The starting design is an 84-residue minibinder with four helices, modelled against an endolysin, a type of enzyme that breaks down bacterial cell walls.

Target sequence: MPVINTHQNIAAFLDMLAVSEGTANHPLTKNRGYDVIVTGLDGKPEIFTDYSDHPFAHGRPAKVFNRRGEKSTASGRYQQLYLFWPHYRKQLALPDFSPLSQDRLAIQLIRERGALDDIRAGRIERAISRCRNIWASLPGAGYGQREHSLEKLVTVWRTAGGVPA

Starting design: MEEKKKKMSFFELLIMVARLITLGYDDKSVYEVFKEAFPEYNFTEEFIKKVYKKVKELIENPNVDPEKAFSELKEEFKDYYKKQ

The two are predicted to dock like this:
């Protein structure tokens, strides 16, 4: 369950994203996935404890995640990259990388994809389609490797309190 | 003029490329995804590979100031995406 007070269908969508990104069931999370750092190639799960800024804002090295040595900074419940954090922090006047700030950033990304009205109305398949390019784990993104089935994610959304159109 | 369906901004393009990089896609694979997903755009392989290289460098070095980097990227690529 997200910490932001918002429409029930939006809150359920955020829960669905956390499942899709693997943060809801993260083995070390002490805070519903808000404290998750991307798991690296060594397979050792990692969390952070300081929500004052994005975990990668102050010199933390990016995590190597594959055999080619490629790296990621994905952090928090919705796996937000550091690269885009200063832009959205300024745009939304976010004081920190707290759970509330993470929810506000995720909702802003959904808004930019034009999916908020679909979510509120319960047109969840259309909302998932519009958001697939921002969260590549969503079905229909064309990435193939980590997609969840649309049926499973719609079920997660309904179980989380989503009310279909 | 009526409000058309919004074109993908350069910033949105960077976000999508970054997500594919963090899933382990190489530059050619990223190009193929964009060619299939956005056939209405004139994305050349050369353009996508240049964007890929720059975004990968930024992801892998979080000590770089992202806002300054974005301003430089936007200026560098302004002619490529304005022609859509």
């Amino acid at each position: 369950m997200p910490v932001i007070n918002t429409h029930q269908n939006i809150a359920a969508f955020l829960d669905m994203l956390a499942v899709s990104e693997g943060t809801a069931n993260h083995p070390l999370t002490k805070n519903r996935g808000y404290d998750v750092i991307v798991t690296g190639l060594d397979g050792k799960p990692e969390i952070f404890t300081d929500y004052s800024d994005h975990p990668f804002a102050h010199g933390r090295p990016a995590k190597v995640f594959n055999r080619r040595g490629e790296k990621s900074t994905a952090s928090g419940r919705y796996q937000q990259l550091y690269l885009f954090w200063p832009h959205y922090r300024k745009q939304l006047a976010l004081p920190d990388f707290s759970p509330l700030s993470q929810d506000r950033l995720a909702i802003q990304l959904i808004r930019e994809r034009g999916a908020l009205d679909d979510i509120r109305a319960g047109r969840i398949e259309r909302a998932i389609s519009r958001c697939r390019n921002i969260w590549a784990s969503l079905p229909g993104a064309g990435y193939g490797q980590r997609e969840h089935s649309l049926e499973k994610l719609v079920t997660v959304w309904r179980t989380a309190g989503g009310v279909p159109a | 003029m009526e409000e058309k369906k919004k074109k993908m901004s350069f910033f949105e393009l960077l976000i999508m490329v970054a997500r594919l990089i963090t899933l382990g896609y190489d530059d050619k694979s990223v190009y193929e995804v964009f060619k299939e997903a956005f056939p209405e755009y004139n994305f050349t392989e050369e353009f996508i590979k240049k964007v890929y290289k720059k975004v990968k460098e930024l992801i892998e070095n979080p000590n770089v100031d992202p806002e300054k980097a974005f301003s430089e990227l936007k200026e560098e690529f302004k002619d490529y995406y304005k022609k859509q």

Every structure and every effect on binding described here comes from computational prediction, not from measurement.

Helix 1 of the binder makes much of the contact. Its Phe11, Leu14, Ile15 and Ala18 gather around the target's Phe84, while its Arg19 forms a salt bridge with the target's Glu21. From helices 3 and 4, the binder's Leu58, Pro66 and Phe70 meet the target's Leu83, and helix 2 reaches the target's Tyr143. Each mutant is made from, and compared with, the best design so far, called the working design.

The first mutant is p.Val33Asp, in helix 2, where the valine rests against the target's Tyr143. Predicted target engagement is reduced relative to the starting design. The aspartate forms a salt bridge with the target's Arg132 and a hydrogen bond with Asn133, but gives up Tyr143. The new polar contacts apparently do not repay the lost nonpolar one, and the valine stays.

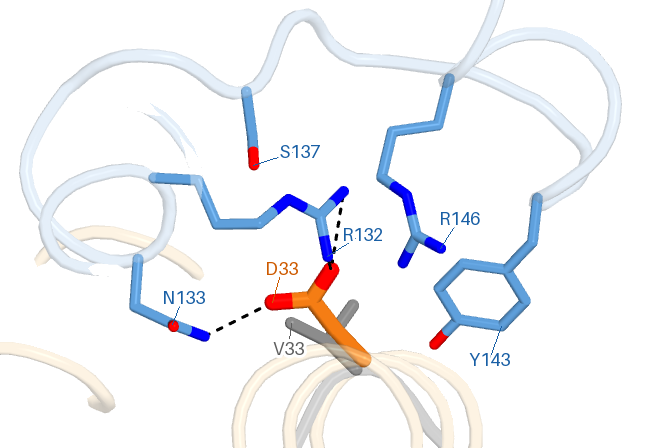
The site of p.Val33Asp near the target's Arg132, Asn133 and Tyr143, with the old binder laid onto the new pose, the old side chain gray, the new one orange and target residues blue. Throughout, dashed lines are the polar contacts of just the one model drawn; the discussion ignores those that don't recur across predictions.

Further along helix 2, p.Ala37Asp replaces an alanine that has no consistent contact with the target. The expected effect on affinity is beneficial. Asp37 pairs with the target's Arg132 and hydrogen-bonds to Asn133, while the binder's Met16 and Phe38 gain contacts with Ile134 and Asn133, respectively. Asp33 found the same polar partners, but position 37 probably profits because it has no contact to surrender. This mutant becomes the working design.

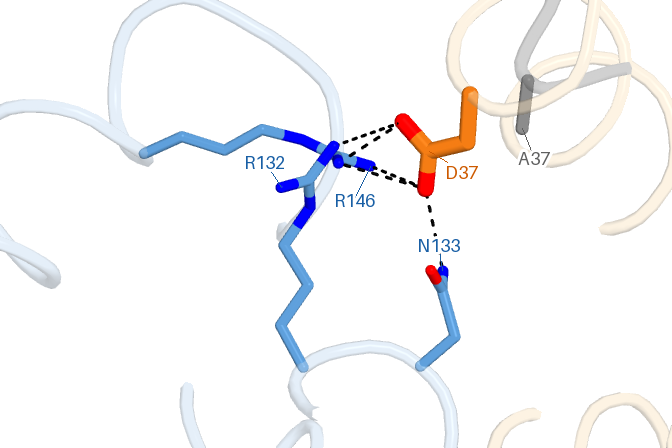
The p.Ala37Asp site with the target's Arg132, Asn133 and Arg146.

In helix 1, p.Leu14Phe enlarges a side chain that lies against the target's Phe84. The predicted affinity is severely compromised. Phe14 still touches Phe84, but the binder's Phe70 loses the target's Leu83. A rigid ring may crowd a cluster that leucine already fills, so Leu14 is retained.

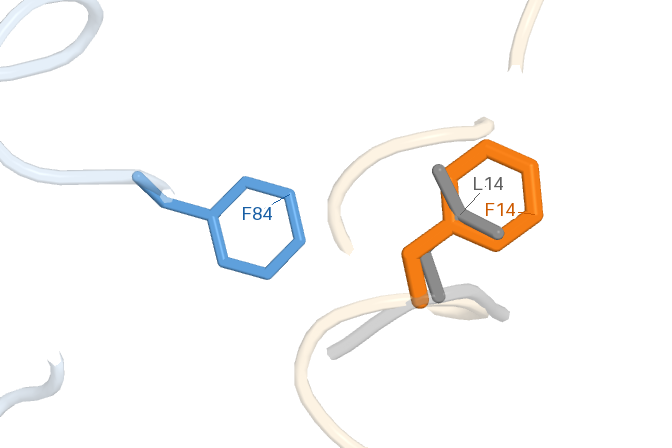
A close view of p.Leu14Phe beside the target's Phe84.

The replacement p.Leu58Ala shortens a helix 3 residue that contacts the target's Leu83. With it in place, binding is predicted to be much weaker than for the working design. Ala58 still reaches Leu83, but the binder's Phe11 loses Tyr88, and its Thr22 trades Ser72 and Leu81 for Phe65. These distant changes suggest that the leucine helps seat the whole binder, and it is kept.

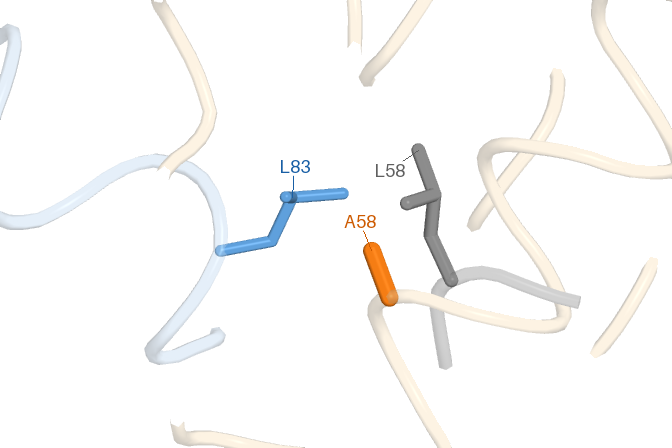
The p.Leu58Ala site and the target's Leu83.

Next door, p.Ile59Asp puts a charge in place of an isoleucine that only grazes the target's Lys71 and Leu83. Modelled engagement falls. The aspartate brushes those residues and the target's Ala62 without forming a salt bridge. The binder's Thr22 again moves from Ser72 and Leu81 to Phe65, and its Pro66 loses Tyr82. An unpaired charge beside a nonpolar patch plausibly disturbs the fit, so Ile59 remains.

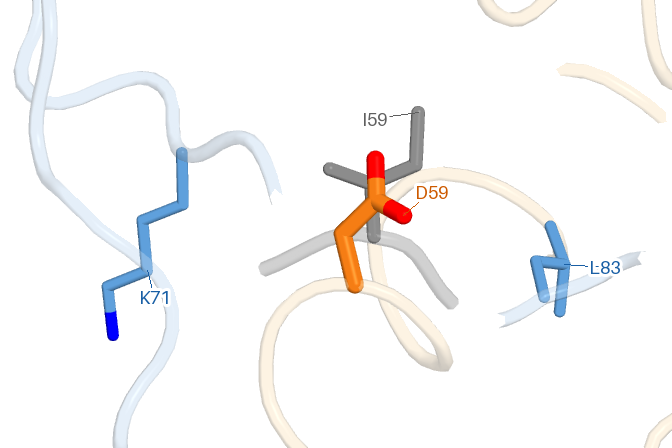
A view of p.Ile59Asp with the target's Lys71 and Leu83.

At the end of helix 1, p.Leu23Ala trims a leucine that leans on the target's Ala136. The computed effect on affinity is favorable. Ala23 only skims the target's Phe65 and Ala136, and the binder's Met16 loses Ile134. The contacts do not explain the gain, although a smaller residue may let the helix settle more easily. The working design is now p.Leu23Ala/p.Ala37Asp.

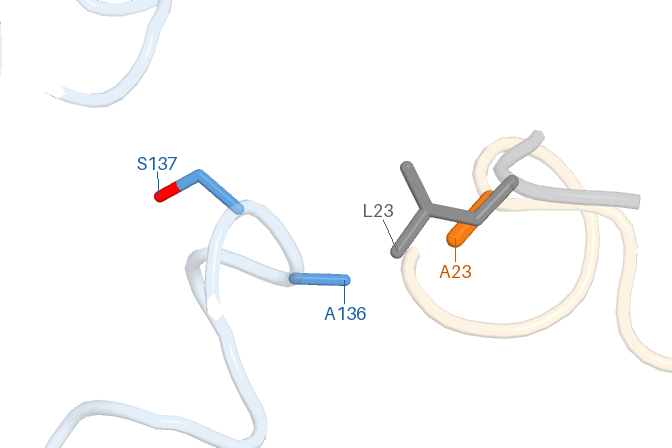
The p.Leu23Ala site beside the target's Ala136 and Ser137.

The mutant p.Phe11Gln changes a helix 1 ring that nestles among the target's Phe84, His87 and Tyr88. Its predicted affinity is compromised. Glutamine hydrogen-bonds to His87 and Tyr88 and still lies against His87, but no longer meets Phe84. Exposed hydrogen bonds must compete with water, and these probably cannot make up for a ring buried among aromatic neighbors. Phe11 stays.

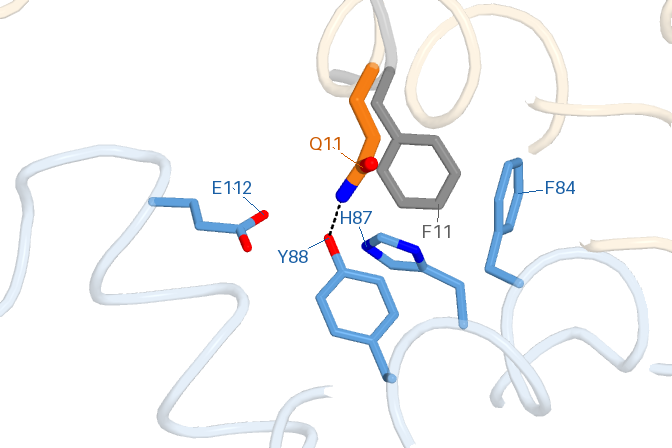
A close view of p.Phe11Gln among the target's Phe84, His87 and Tyr88.

Also in helix 1, p.Arg19Lys replaces the arginine that pairs with the target's Glu21, hydrogen-bonds to the backbone of Gln79 and Ile134, and lies along Ile134. With lysine in place, binding is expected to be about the same. Lys19 keeps the Gln79 bond and the nonpolar contact with Ile134 and adds Leu81, but loses the salt bridge and the Ile134 hydrogen bond. A long, positively charged side chain seems sufficient even without that bridge. The working design keeps arginine.

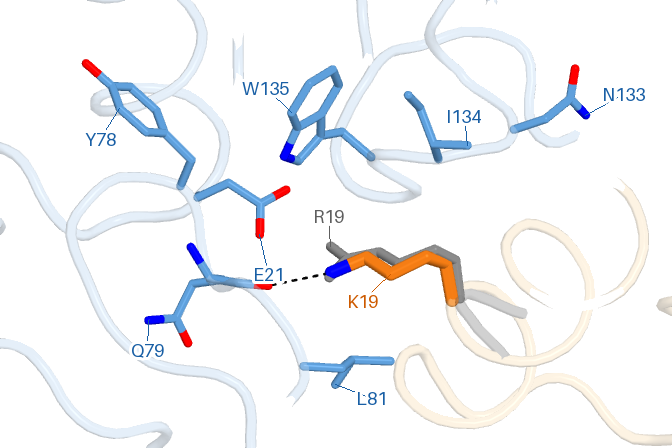
The p.Arg19Lys site with the target's Glu21, Gln79, Leu81 and Ile134.

In helix 4, p.Pro66Gln replaces a proline that sits against the target's Tyr82, Leu83 and Pro86. Predicted engagement is comparable to that of the working design. Glutamine touches the same residues, which suggests that covering this surface does not require the proline ring. The replacement is not carried forward.

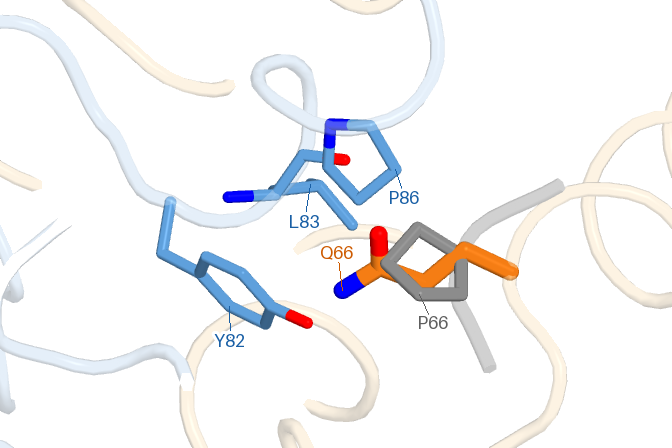
A view of p.Pro66Gln against the target's Tyr82, Leu83 and Pro86.

The mutant p.Pro66Trp puts a much larger side chain on that same proline's site. The expected effect on affinity is detrimental. Tryptophan keeps the target's Leu83 and reaches Phe84 but leaves Tyr82 and Pro86, while the binder's Arg19 gains Leu81. The bulky ring probably cannot lie where proline and glutamine both fit. Pro66 is retained.

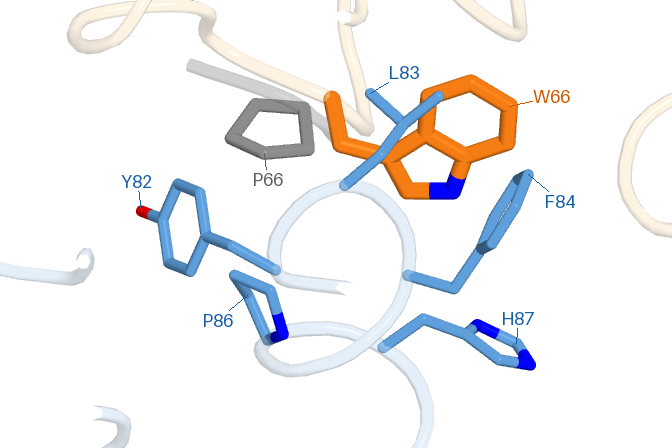
The p.Pro66Trp site with the target's Tyr82, Leu83, Phe84 and Pro86.

Back in helix 3, p.Leu58Val offers the target's Leu83 a shorter, branched partner in place of leucine. The predicted affinity drops sharply. Valine hardly reaches Leu83, and the binder shifts on the target. Its Phe11 and Ile15 lose Tyr88, its Leu14 slides from Phe84 to Leu83, and its Arg19 and Thr22 pick up Ala136 and Phe65, respectively. Together with the alanine result, this implies that being nonpolar is not enough and that leucine's length matters. Leu58 stays.

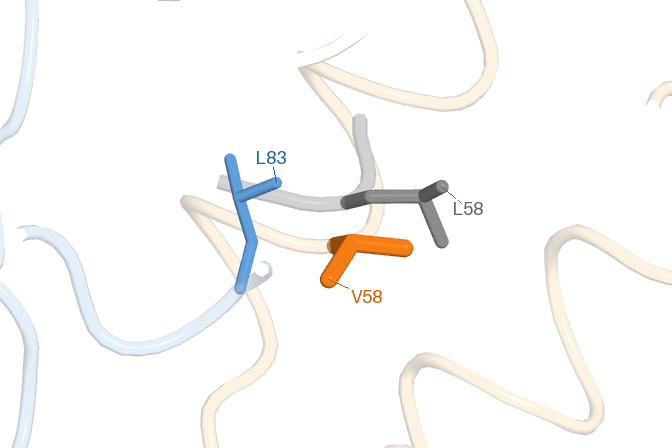
A close view of p.Leu58Val beside the target's Leu83.

Near the N terminus, p.Glu2Lys reverses the charge of a loop residue with no lasting target contact. With this replacement, modelled binding is about the same. Lys2 also stays clear of the target, which likely explains the indifference. The binder's Glu67 gains contact with the target's His87, including a hydrogen bond to its backbone, but to no evident benefit. The working design is unchanged.

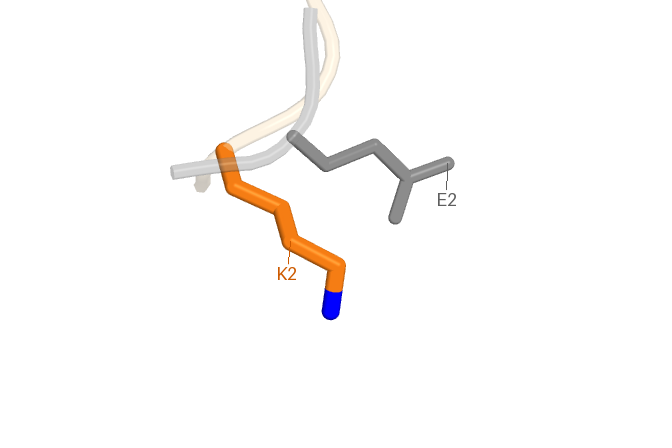
The p.Glu2Lys site, with the old binder laid onto the new pose and no target residue near enough to draw.

In helix 4, p.Phe70Ile replaces a ring that contacts the target's Leu83 and Phe84. Predicted engagement improves. Isoleucine keeps both partners, and the binder's Pro62 gains the target's Thr73. A more compact side chain may let this side of the binder sit closer while still covering the patch. The working design becomes p.Leu23Ala/p.Ala37Asp/p.Phe70Ile.

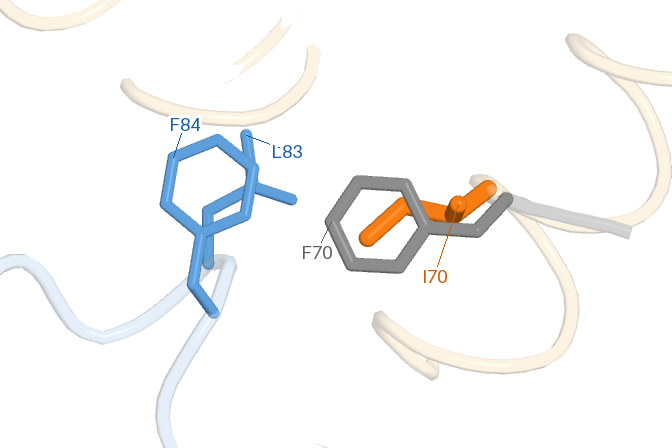
A view of p.Phe70Ile against the target's Leu83 and Phe84.

The mutant p.Ala18Gly removes a helix 1 methyl group that touches the target's Phe84. No effect on affinity is expected. Glycine just brushes the target's Leu81, and the binder's Thr22 loses Leu81 while gaining a hydrogen bond to Ser72. Either the methyl contributes little or the changes offset each other. Alanine, generally the better helix former, is kept.

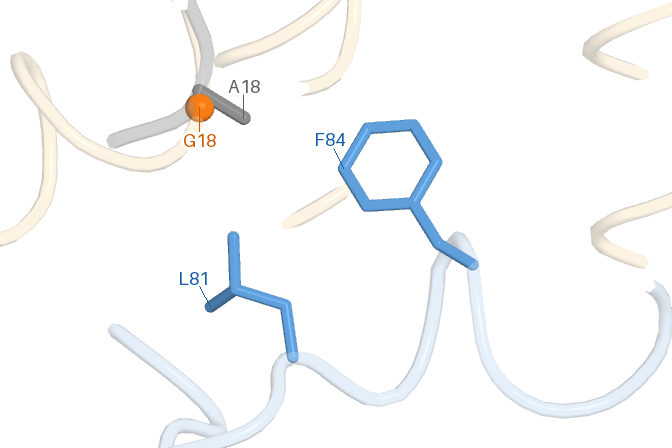
The p.Ala18Gly site with the target's Leu81 and Phe84.

The replacement p.Val33Asp now returns in a design that carries Asp37 and in which Val33 no longer has a stable target contact. The predicted affinity is essentially unaltered. Asp33 only grazes the target's Asn133 and forms no salt bridge. Presumably there is now no Tyr143 contact to lose and little to gain, which illustrates how a replacement's effect depends on its background. It is not adopted.

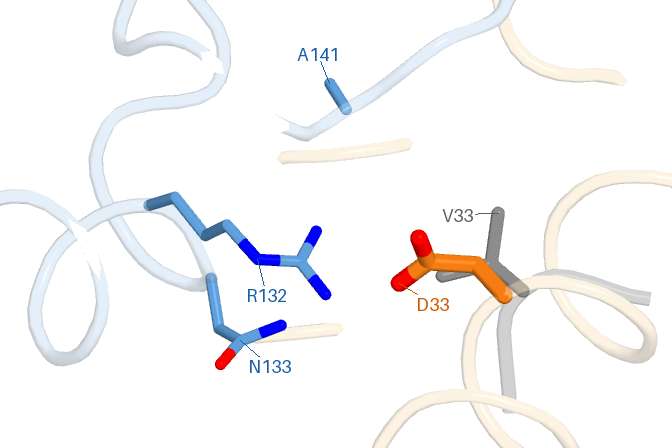
A view of p.Val33Asp near the target's Arg132, Asn133 and Ala141.

In helix 4, p.Ile70Val takes one carbon from the side chain that spans the target's Leu83 and Phe84. With valine in place, binding is predicted to be weaker. Val70 holds Leu83 but loses Phe84. The position seems to have a preferred size, with phenylalanine bulkier than needed and valine too short. Ile70 stays.

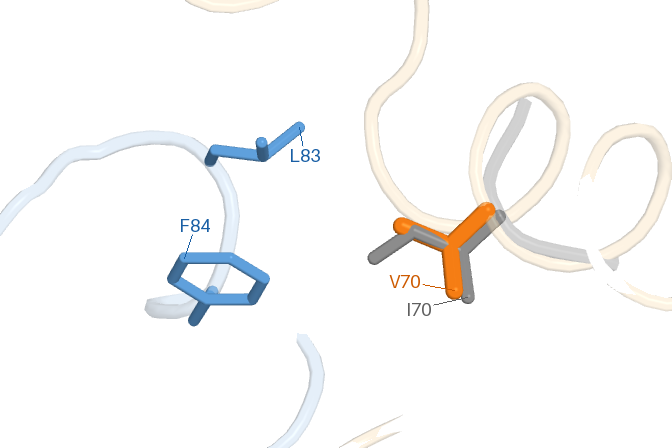
The p.Ile70Val site beside the target's Leu83 and Phe84.

In helix 1, p.Thr22Ser removes a methyl group from a residue resting against the target's Ser72 and Leu81. Computed engagement is comparable to that of the working design. Serine hydrogen-bonds to Ser72 and lets go of Leu81, apparently an even exchange. Threonine is retained.

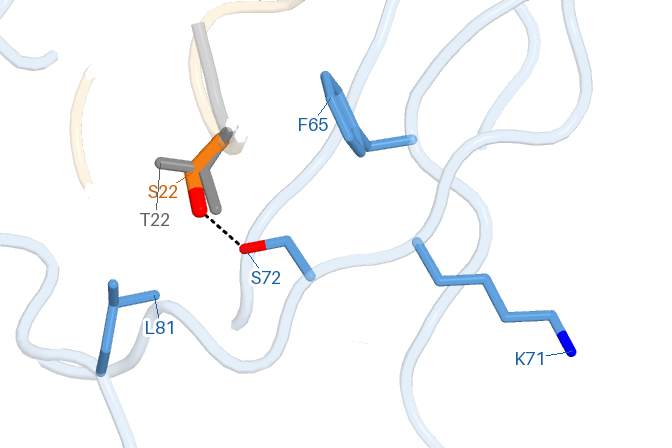
A close view of p.Thr22Ser with the target's Ser72 and Leu81.

The best design overall is p.Leu23Ala/p.Ala37Asp/p.Phe70Ile. It is predicted to bind far better than the starting design, and its interface is modelled with confidence.

Final design: MEEKKKKMSFFELLIMVARLITAGYDDKSVYEVFKEDFPEYNFTEEFIKKVYKKVKELIENPNVDPEKAISELKEEFKDYYKKQ

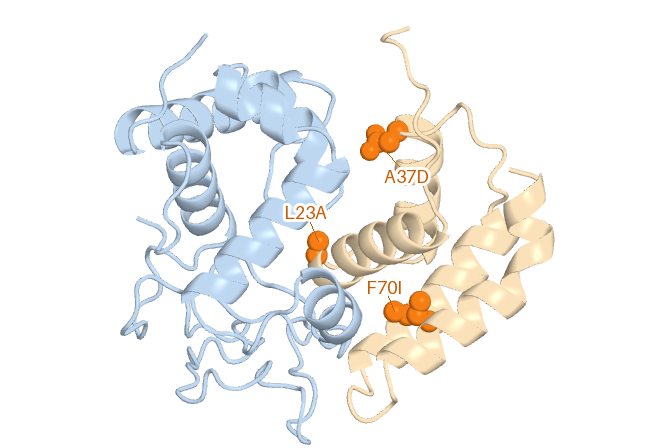
The whole final complex, with the target pale blue, the binder pale orange and the side chains that differ from the start shown as orange spheres.

The predictions favor, above all, a well-fitted nonpolar surface around the target's Leu83 and Phe84. On the binder, that means an aromatic ring at position 11, leucines at 14 and 58, and isoleucine at 70, with Ile15 alongside, though it was never varied. Position 66 accepts proline or glutamine, and position 19 accepts arginine or lysine reaching toward the target's Gln79. At the edges, the predictions favor a small residue at 23 and an aspartate at 37, which in the final design hydrogen-bonds to the target's Asn133 but no longer bridges to Arg132. Positions 2, 18 and 22 tolerate the replacements tried.

The predictions disfavor large rings at 14 or 66, shorter side chains than leucine at 58 or isoleucine at 70, and a negative charge at 59. They also disfavor trading an established nonpolar contact for polar ones at 11, or at 33 while it still touches the target.